# Minibinder design review: a putative restriction endonuclease domain

The target is a putative restriction endonuclease domain-containing protein from Anaerolineaceae bacterium 4572_78.

Target sequence: MMLWCRQLKNKELIMPSFNHSLIQARLINKLSRFEQYNVHSELTLSIDGKDYVPDIALYPKRQTDWFRDTIKMTEMPEMVIEVISPTQSINEIINKFEIYFESGIKSCWLVEPFPNIIVVCHSPKEKQSFSSGDVIDETLNIRFHLKDLFE

Starting binder sequence: NRALERIERVRRIIREGFIMLMDVASELQRVRRRRRRRSRRDEEEEEELERLYDRLERALEELRKELSRLWQEYAEEEFN

Predicted starting complex, target first:
């Protein structure tokens, strides 16, 4: 079985749309301006023997070992972002966030392209939603205007 | 502008409902992931949360449809 076919199969439940892909690209651009982080897309996380591929993951900025590459990370990022596509259920994403928090990830963002909502979660019970003005994540010291994503 | 006020009101309702849906999903996961042997009360609570989740999801879908209609009406008025 080809590795490319296996990777595509693992992503069959996530079907990005035109708007989803635009928002994800804008998020990566915006987050890359925070120099304390490295921004990753489609990075595989291995948690308790299972693979997860968040849309976006942020790690502390670090010296990259270009000689030794890691296929599946067992060191968790500080933050992950999931951009909701029309084919995903919220329950499935919340299941993943529970696992992410238990693994030590500090912040999980849920992005709903329509109607332009970001929910910043620091635990299953600590959530704040943003639909206008600035999105704010005080734990990671991230702040930018929502119009930069949705306009 | 009355059209924009209606649109923003529906967006607020969707946002609040979305948070409620996430909270229900979180509670559902907590009940499903209890480490101790699950009781009949745990099973009944799970079923109640599943029904609530389904009702909220359907209500949000209807609100999204209404928001789409309101945006289409607003866009048509702006171009005419």
């Amino acid at each position: 079985m080809m590795l490319w076919c296996r990777q595509l199969k693992n992503k069959e439940l996530i079907m990005p749309s035109f708007n989803h892909s635009l928002i994800q690209a804008r998020l990566i651009n915006k987050l890359s301006r925070f120099e304390q982080y490295n921004v990753h897309s489609e990075l595989t996380l291995s948690i308790d023997g299972k693979d997860y591929v968040p849309d976006i993951a942020l790690y502390p900025k670090r010296q990259t070992d270009w000689f030794r590459d890691t296929i599946k990370m067992t060191e968790m990022p500080e933050m992950v972002i999931e951009v909701i596509s029309p084919t995903q259920s919220i329950n499935e994403i919340i299941n993943k966030f529970e696992i992410y928090f238990e693994s030590g990830i500090k912040s999980c963002w849920l992005v709903e392209p329509f109607p332009n909502i970001i929910v910043v979660c620091h635990s299953p019970k600590e959530k704040q939603s943003f639909s206008s003005g600035d999105v704010i994540d005080e734990t990671l010291n991230i702040r930018f205007h929502l119009k930069d994503l949705f306009e | 502008n009355r059209a924009l006020e209606r649109i923003e009101r529906v967006r607020r309702i969707i946002r609040e409902g979305f948070i409620m849906l996430m909270d229900v999903a979180s509670e559902l996961q907590r009940v499903r992931r209890r480490r101790r042997r699950r009781s009949r009360r745990d099973e009944e609570e799970e079923e109640e949360l599943e029904r609530l989740y389904d009702r909220l999801e359907r209500a949000l879908e209807e609100l999204r449809k209404e928001l789409s209609r309101l945006w289409q009406e607003y866009a048509e008025e702006e171009f005419n």

All structures and outcomes here come from computed predictions of the interface, not from measurements.

## 1. Mutant R32L

R32L, in the binder's first helix, is predicted to be severely damaging relative to the starting design, our initial reference. R32 only grazes target N91, yet with leucine the complex cannot be modelled reliably. So faint a contact does not explain the loss, and the edit is dropped.

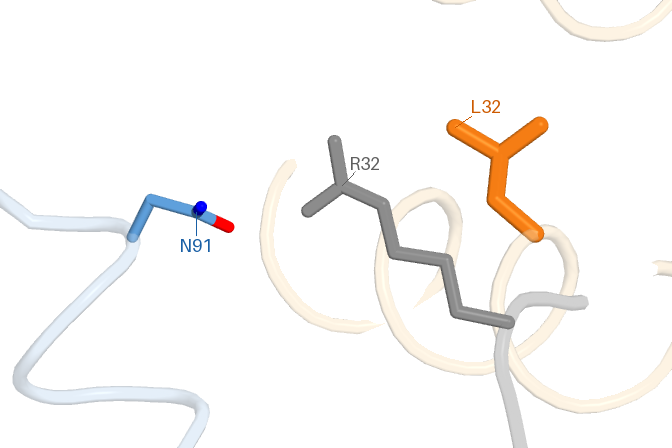
R32L near target N91, with the mutant laid onto the reference pose, the old side chain gray, the new one orange and target residues blue. In every panel, a dashed line is a polar contact in that particular model; only those that persist from model to model count as bonds in the text.

## 2. Mutant R32S

R32S is expected to reduce affinity, though less drastically than leucine. Serine is small and polar, but it too leaves the binding pose uncertain. Both replacements remove a positive charge, which may matter more than the brush with target N91 suggests. The reference keeps R32.

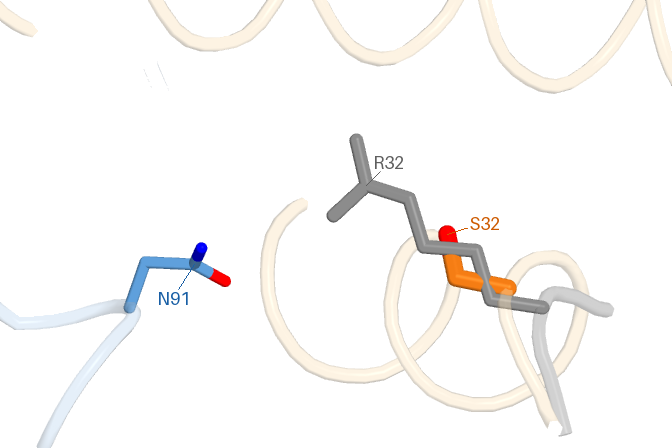
R32S beside target N91.

## 3. Mutant R64E

R64E, in the second helix, is predicted to destabilize the complex greatly. Binder R64 forms a salt bridge with E112 on a target strand, whereas the mutant has no dependable placement. Glutamate would set one negative charge against another, so repulsion is a likely cause. The edit is rejected.

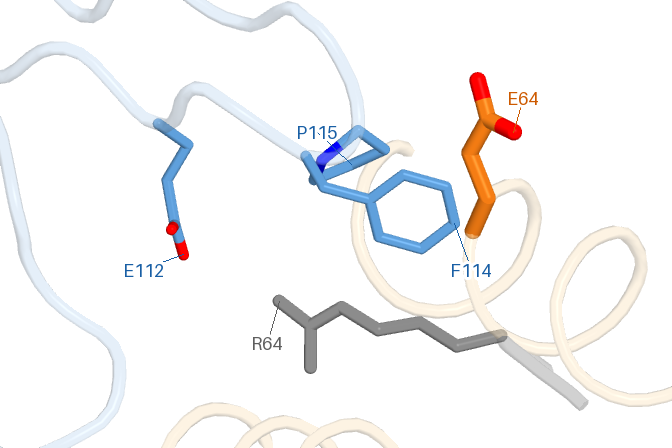
R64E with target E112, F114 and P115.

## 4. Mutant I14Q

The I14Q mutant is predicted to bind far worse. In the first helix, I14 rests against P115 of a target loop, and with glutamine no convincing complex emerges. A polar amide is probably a poor partner for the nonpolar proline ring. I14 stays.

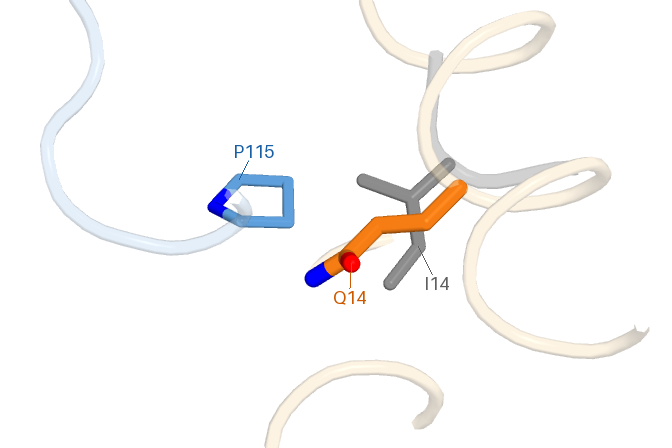
I14Q next to target P115.

## 5. Mutant R11K

R11K is predicted to be tolerated, with no real gain. From the first helix, R11 hydrogen-bonds to the target backbone at P115 and S131, while lysine merely skims P115 and N116. Those bonds appear dispensable, at least when the positive charge is preserved. The reference is unchanged.

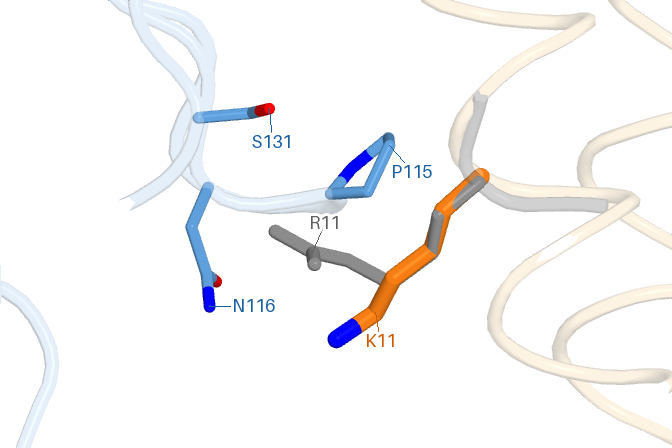
R11K with target P115, N116 and S131.

## 6. Mutant A25I

A25I is expected to reduce affinity sharply. Binder A25, in the first helix, sits against I94 on a target helix, and the isoleucine mutant cannot be placed with confidence. The likely problem is space: a methyl group fits where a branched side chain would push the helices apart. Alanine is retained.

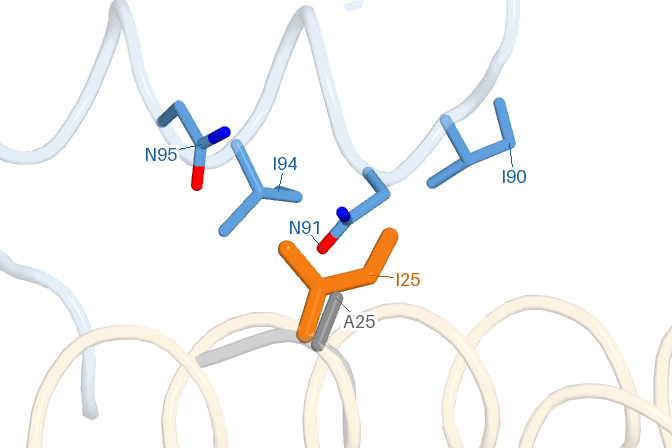
A25I, laid onto the reference pose, with target I90, N91, I94 and N95.

## 7. Mutant F18T

F18T is predicted to improve binding. F18 projects from the first helix into a hydrophobic patch of target I84, I90, L110 and V119. Threonine gives up that packing and hydrogen-bonds to target E112. Meanwhile, binder I19 gains contact with target K127, and binder M22 with target I90.

Besides offering a hydroxyl, the smaller residue may let the helix settle more snugly, so a large ring is not necessarily the best match for a hydrophobic patch. This mutant becomes the reference.

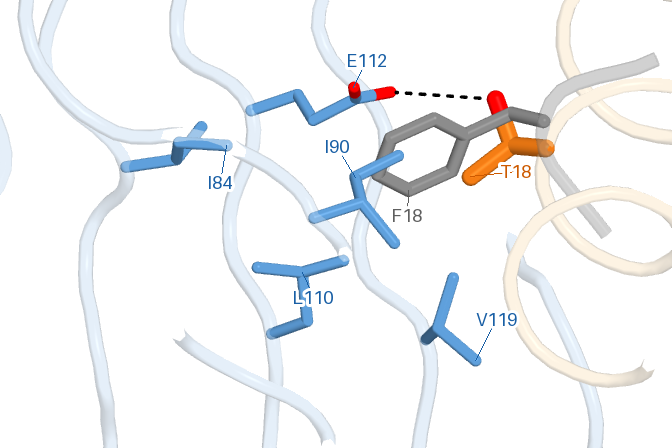
F18T among target I84, I90, L110, E112 and V119.

## 8. Mutant R9E

R9E is expected to leave affinity essentially unchanged. Neither arginine nor glutamate makes a lasting target contact from this first-helix position, which probably explains why reversing the charge matters so little. The edit is not carried forward.

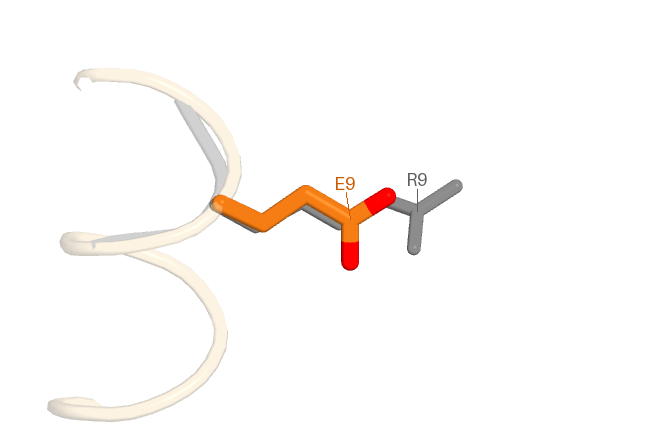
R9E, with no target residue close enough to be drawn.

## 9. Mutant I14M

The I14M mutant is predicted to bind about as well as the reference. Methionine lies against target P115 just as isoleucine does. Together with the glutamine result, this suggests that nonpolar character matters more here than exact shape. The reference keeps I14.

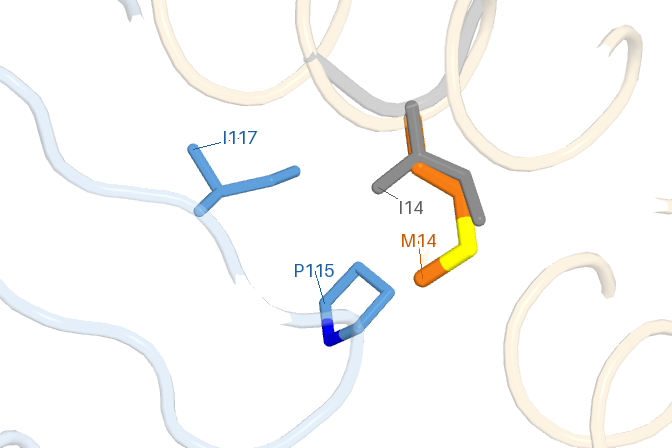
I14M with target P115 and I117.

## 10. Mutant I14V

I14V is predicted to be tolerated. Valine preserves the contact with target P115 and also touches I117 on the adjoining strand, but the addition brings no clear benefit. The position seems to accept hydrophobic residues of several sizes, and isoleucine remains.

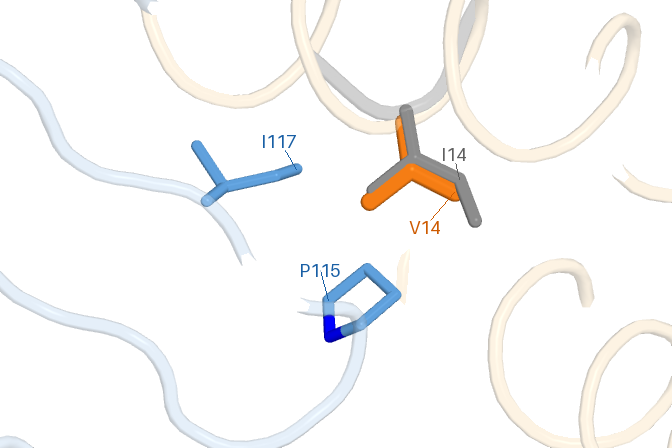
I14V with target P115 and I117.

## 11. Mutant S26H

For S26H, in the first helix, binding is predicted to be much the same. Serine only lightly touches target I94, E98, P124 and K127. The longer histidine hydrogen-bonds to E98 and leans on P124 and K125. These interactions may only repay the cost of ordering a polar side chain and stripping away its water. The edit is not adopted.

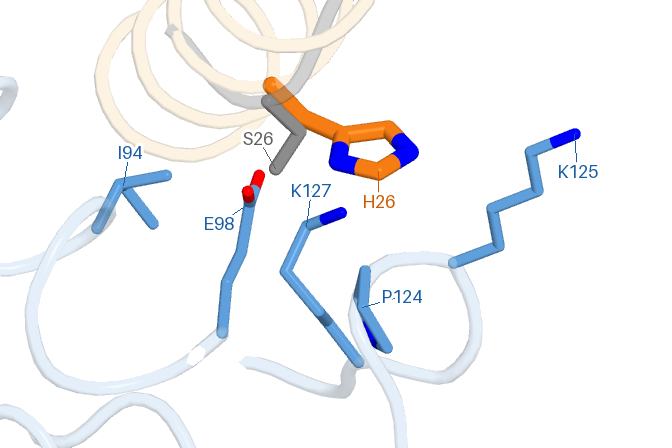
S26H with target I94, E98, P124, K125 and K127.

## 12. Mutant M22F

M22F is predicted to impair binding severely. From the first helix, M22 nestles between target helix residues I90 and I94 and strand residues L110, V119 and K127. With phenylalanine, the pose becomes unreliable. Both residues are hydrophobic, so shape is the likelier issue: methionine can bend into a recess that a rigid ring may not fit. M22 stays.

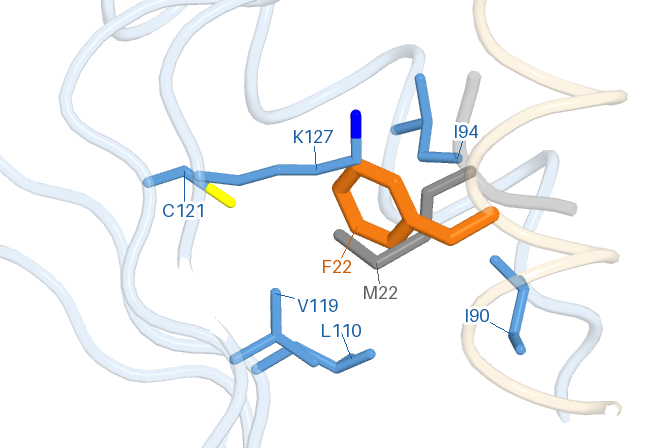
M22F among target I90, I94, L110, V119, C121 and K127.

## 13. Mutant E8L

E8L, early in the first helix, is expected to reduce affinity. Neither residue engages the target consistently, so the contacts offer no explanation. Replacing an apparently exposed charge with a hydrophobic group might affect the binder itself. The reference retains E8.

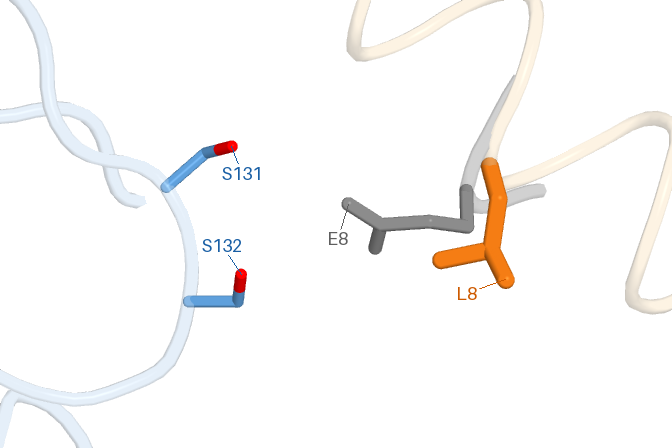
E8L with target S131 and S132.

## 14. Mutant R15A

R15A is predicted to be advantageous. In the first helix, R15 lies across target I117, S129, F130 and S131 and hydrogen-bonds to both serines. Alanine keeps only the contact with I117, while binder I19 newly reaches target Q128.

Arginine's bulk may cost more than its hydrogen bonds return, and alanine, a good helix former, could allow a closer approach to the target's strands. R15A joins F18T in the new reference.

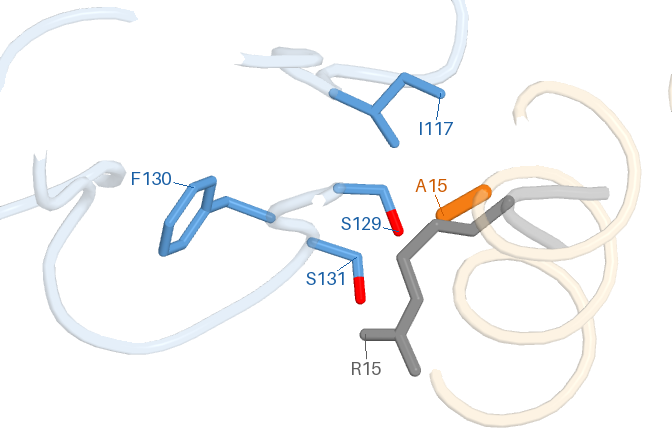
R15A with target I117, S129, F130 and S131.

## 15. Mutant I19V

I19V is expected to enhance affinity. Binder I19, also in the first helix, contacts target V119, K127, Q128 and S129, while valine retains just V119 and S129. New hydrogen bonds appear nearby, from the backbone of binder A15 to target S129 and from binder S26 to target K127. Trimming a methylene plausibly brings the helix near enough to form them. The edit is carried into the reference.

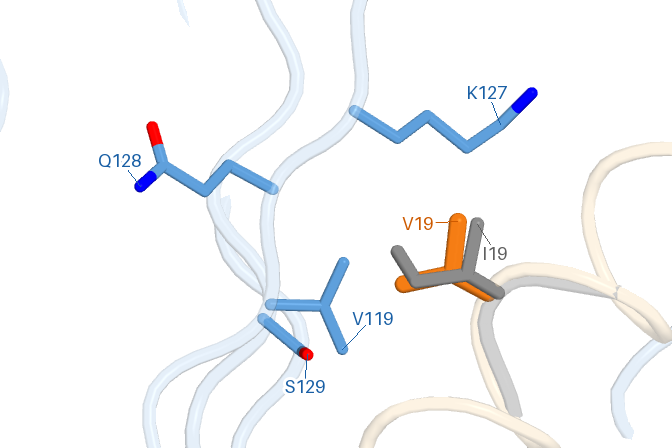
I19V with target V119, K127, Q128 and S129.

## 16. Mutant R64L

R64L is predicted to have little effect on binding. In this reference, R64 pairs with target E112 and lies against F114. Leucine loses the salt bridge but packs against F114 and P115, which may compensate. Although the backgrounds differ, this suggests that the predicted damage from R64E owes more to the added negative charge than to the missing bridge. R64 is kept.

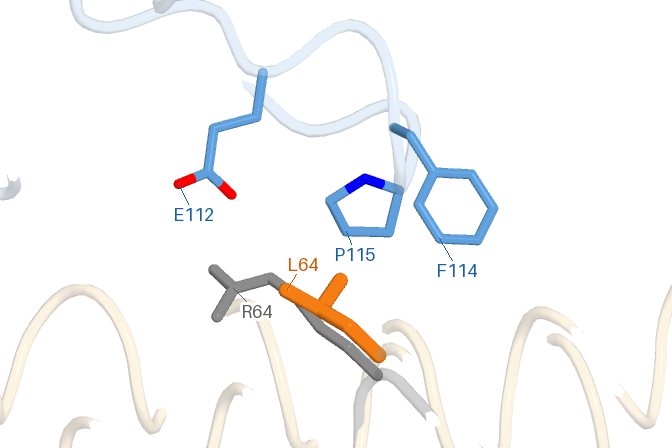
R64L with target E112, F114 and P115.

## The resulting design

The best design overall is mutant 15, which combines F18T, R15A and I19V. It is predicted to bind far better than the starting design, and its interface is modelled with confidence.

Final binder sequence: NRALERIERVRRIIAEGTVMLMDVASELQRVRRRRRRRSRRDEEEEEELERLYDRLERALEELRKELSRLWQEYAEEEFN

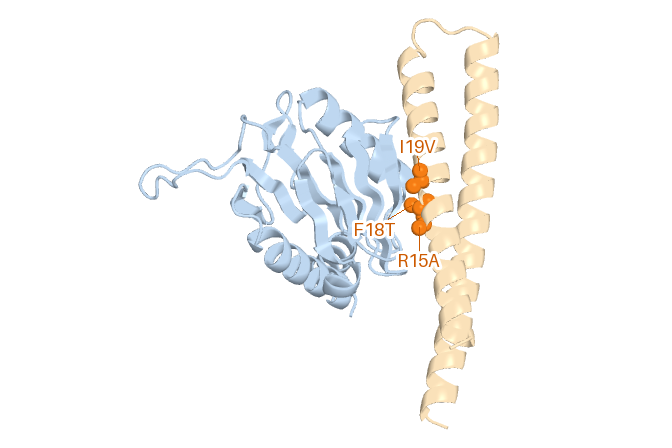
The final complex, with the target pale blue, the binder pale orange and side chains that differ from the start as orange spheres.

## What this target wants from a binder

The predictions favor a first helix with compact side chains facing the target: alanine at 15 against target I117, threonine at 18, and valine at 19 against target V119 and S129. T18's hydrogen bond to target E112 does not persist in the final model, so its smaller size may be the more lasting benefit.

The modelled hydrophobic core centers on flexible binder M22, which meets target I90, I94, F97, L110, V119 and K127, flanked by binder L21 and the small A25. Position 14 favors a nonpolar residue against target P115, and binder L67 covers F114 and P115. Position 64 accepts arginine or leucine.

Around this core, binder D23 and S26 engage target K127, R33 pairs with target E102, and Y53 bonds to the backbone of target N91. Of these, only S26 is varied here. Binder R11 also bonds to the target backbone, although lysine is predicted to serve about as well.

The predictions disfavor an aromatic ring at 22, added bulk at 25, a polar amide at 14 and negative charge at 64. They also favor keeping binder R32 and E8, despite little or no direct contact. Overall, they reward a close fit more than additional side-chain contacts.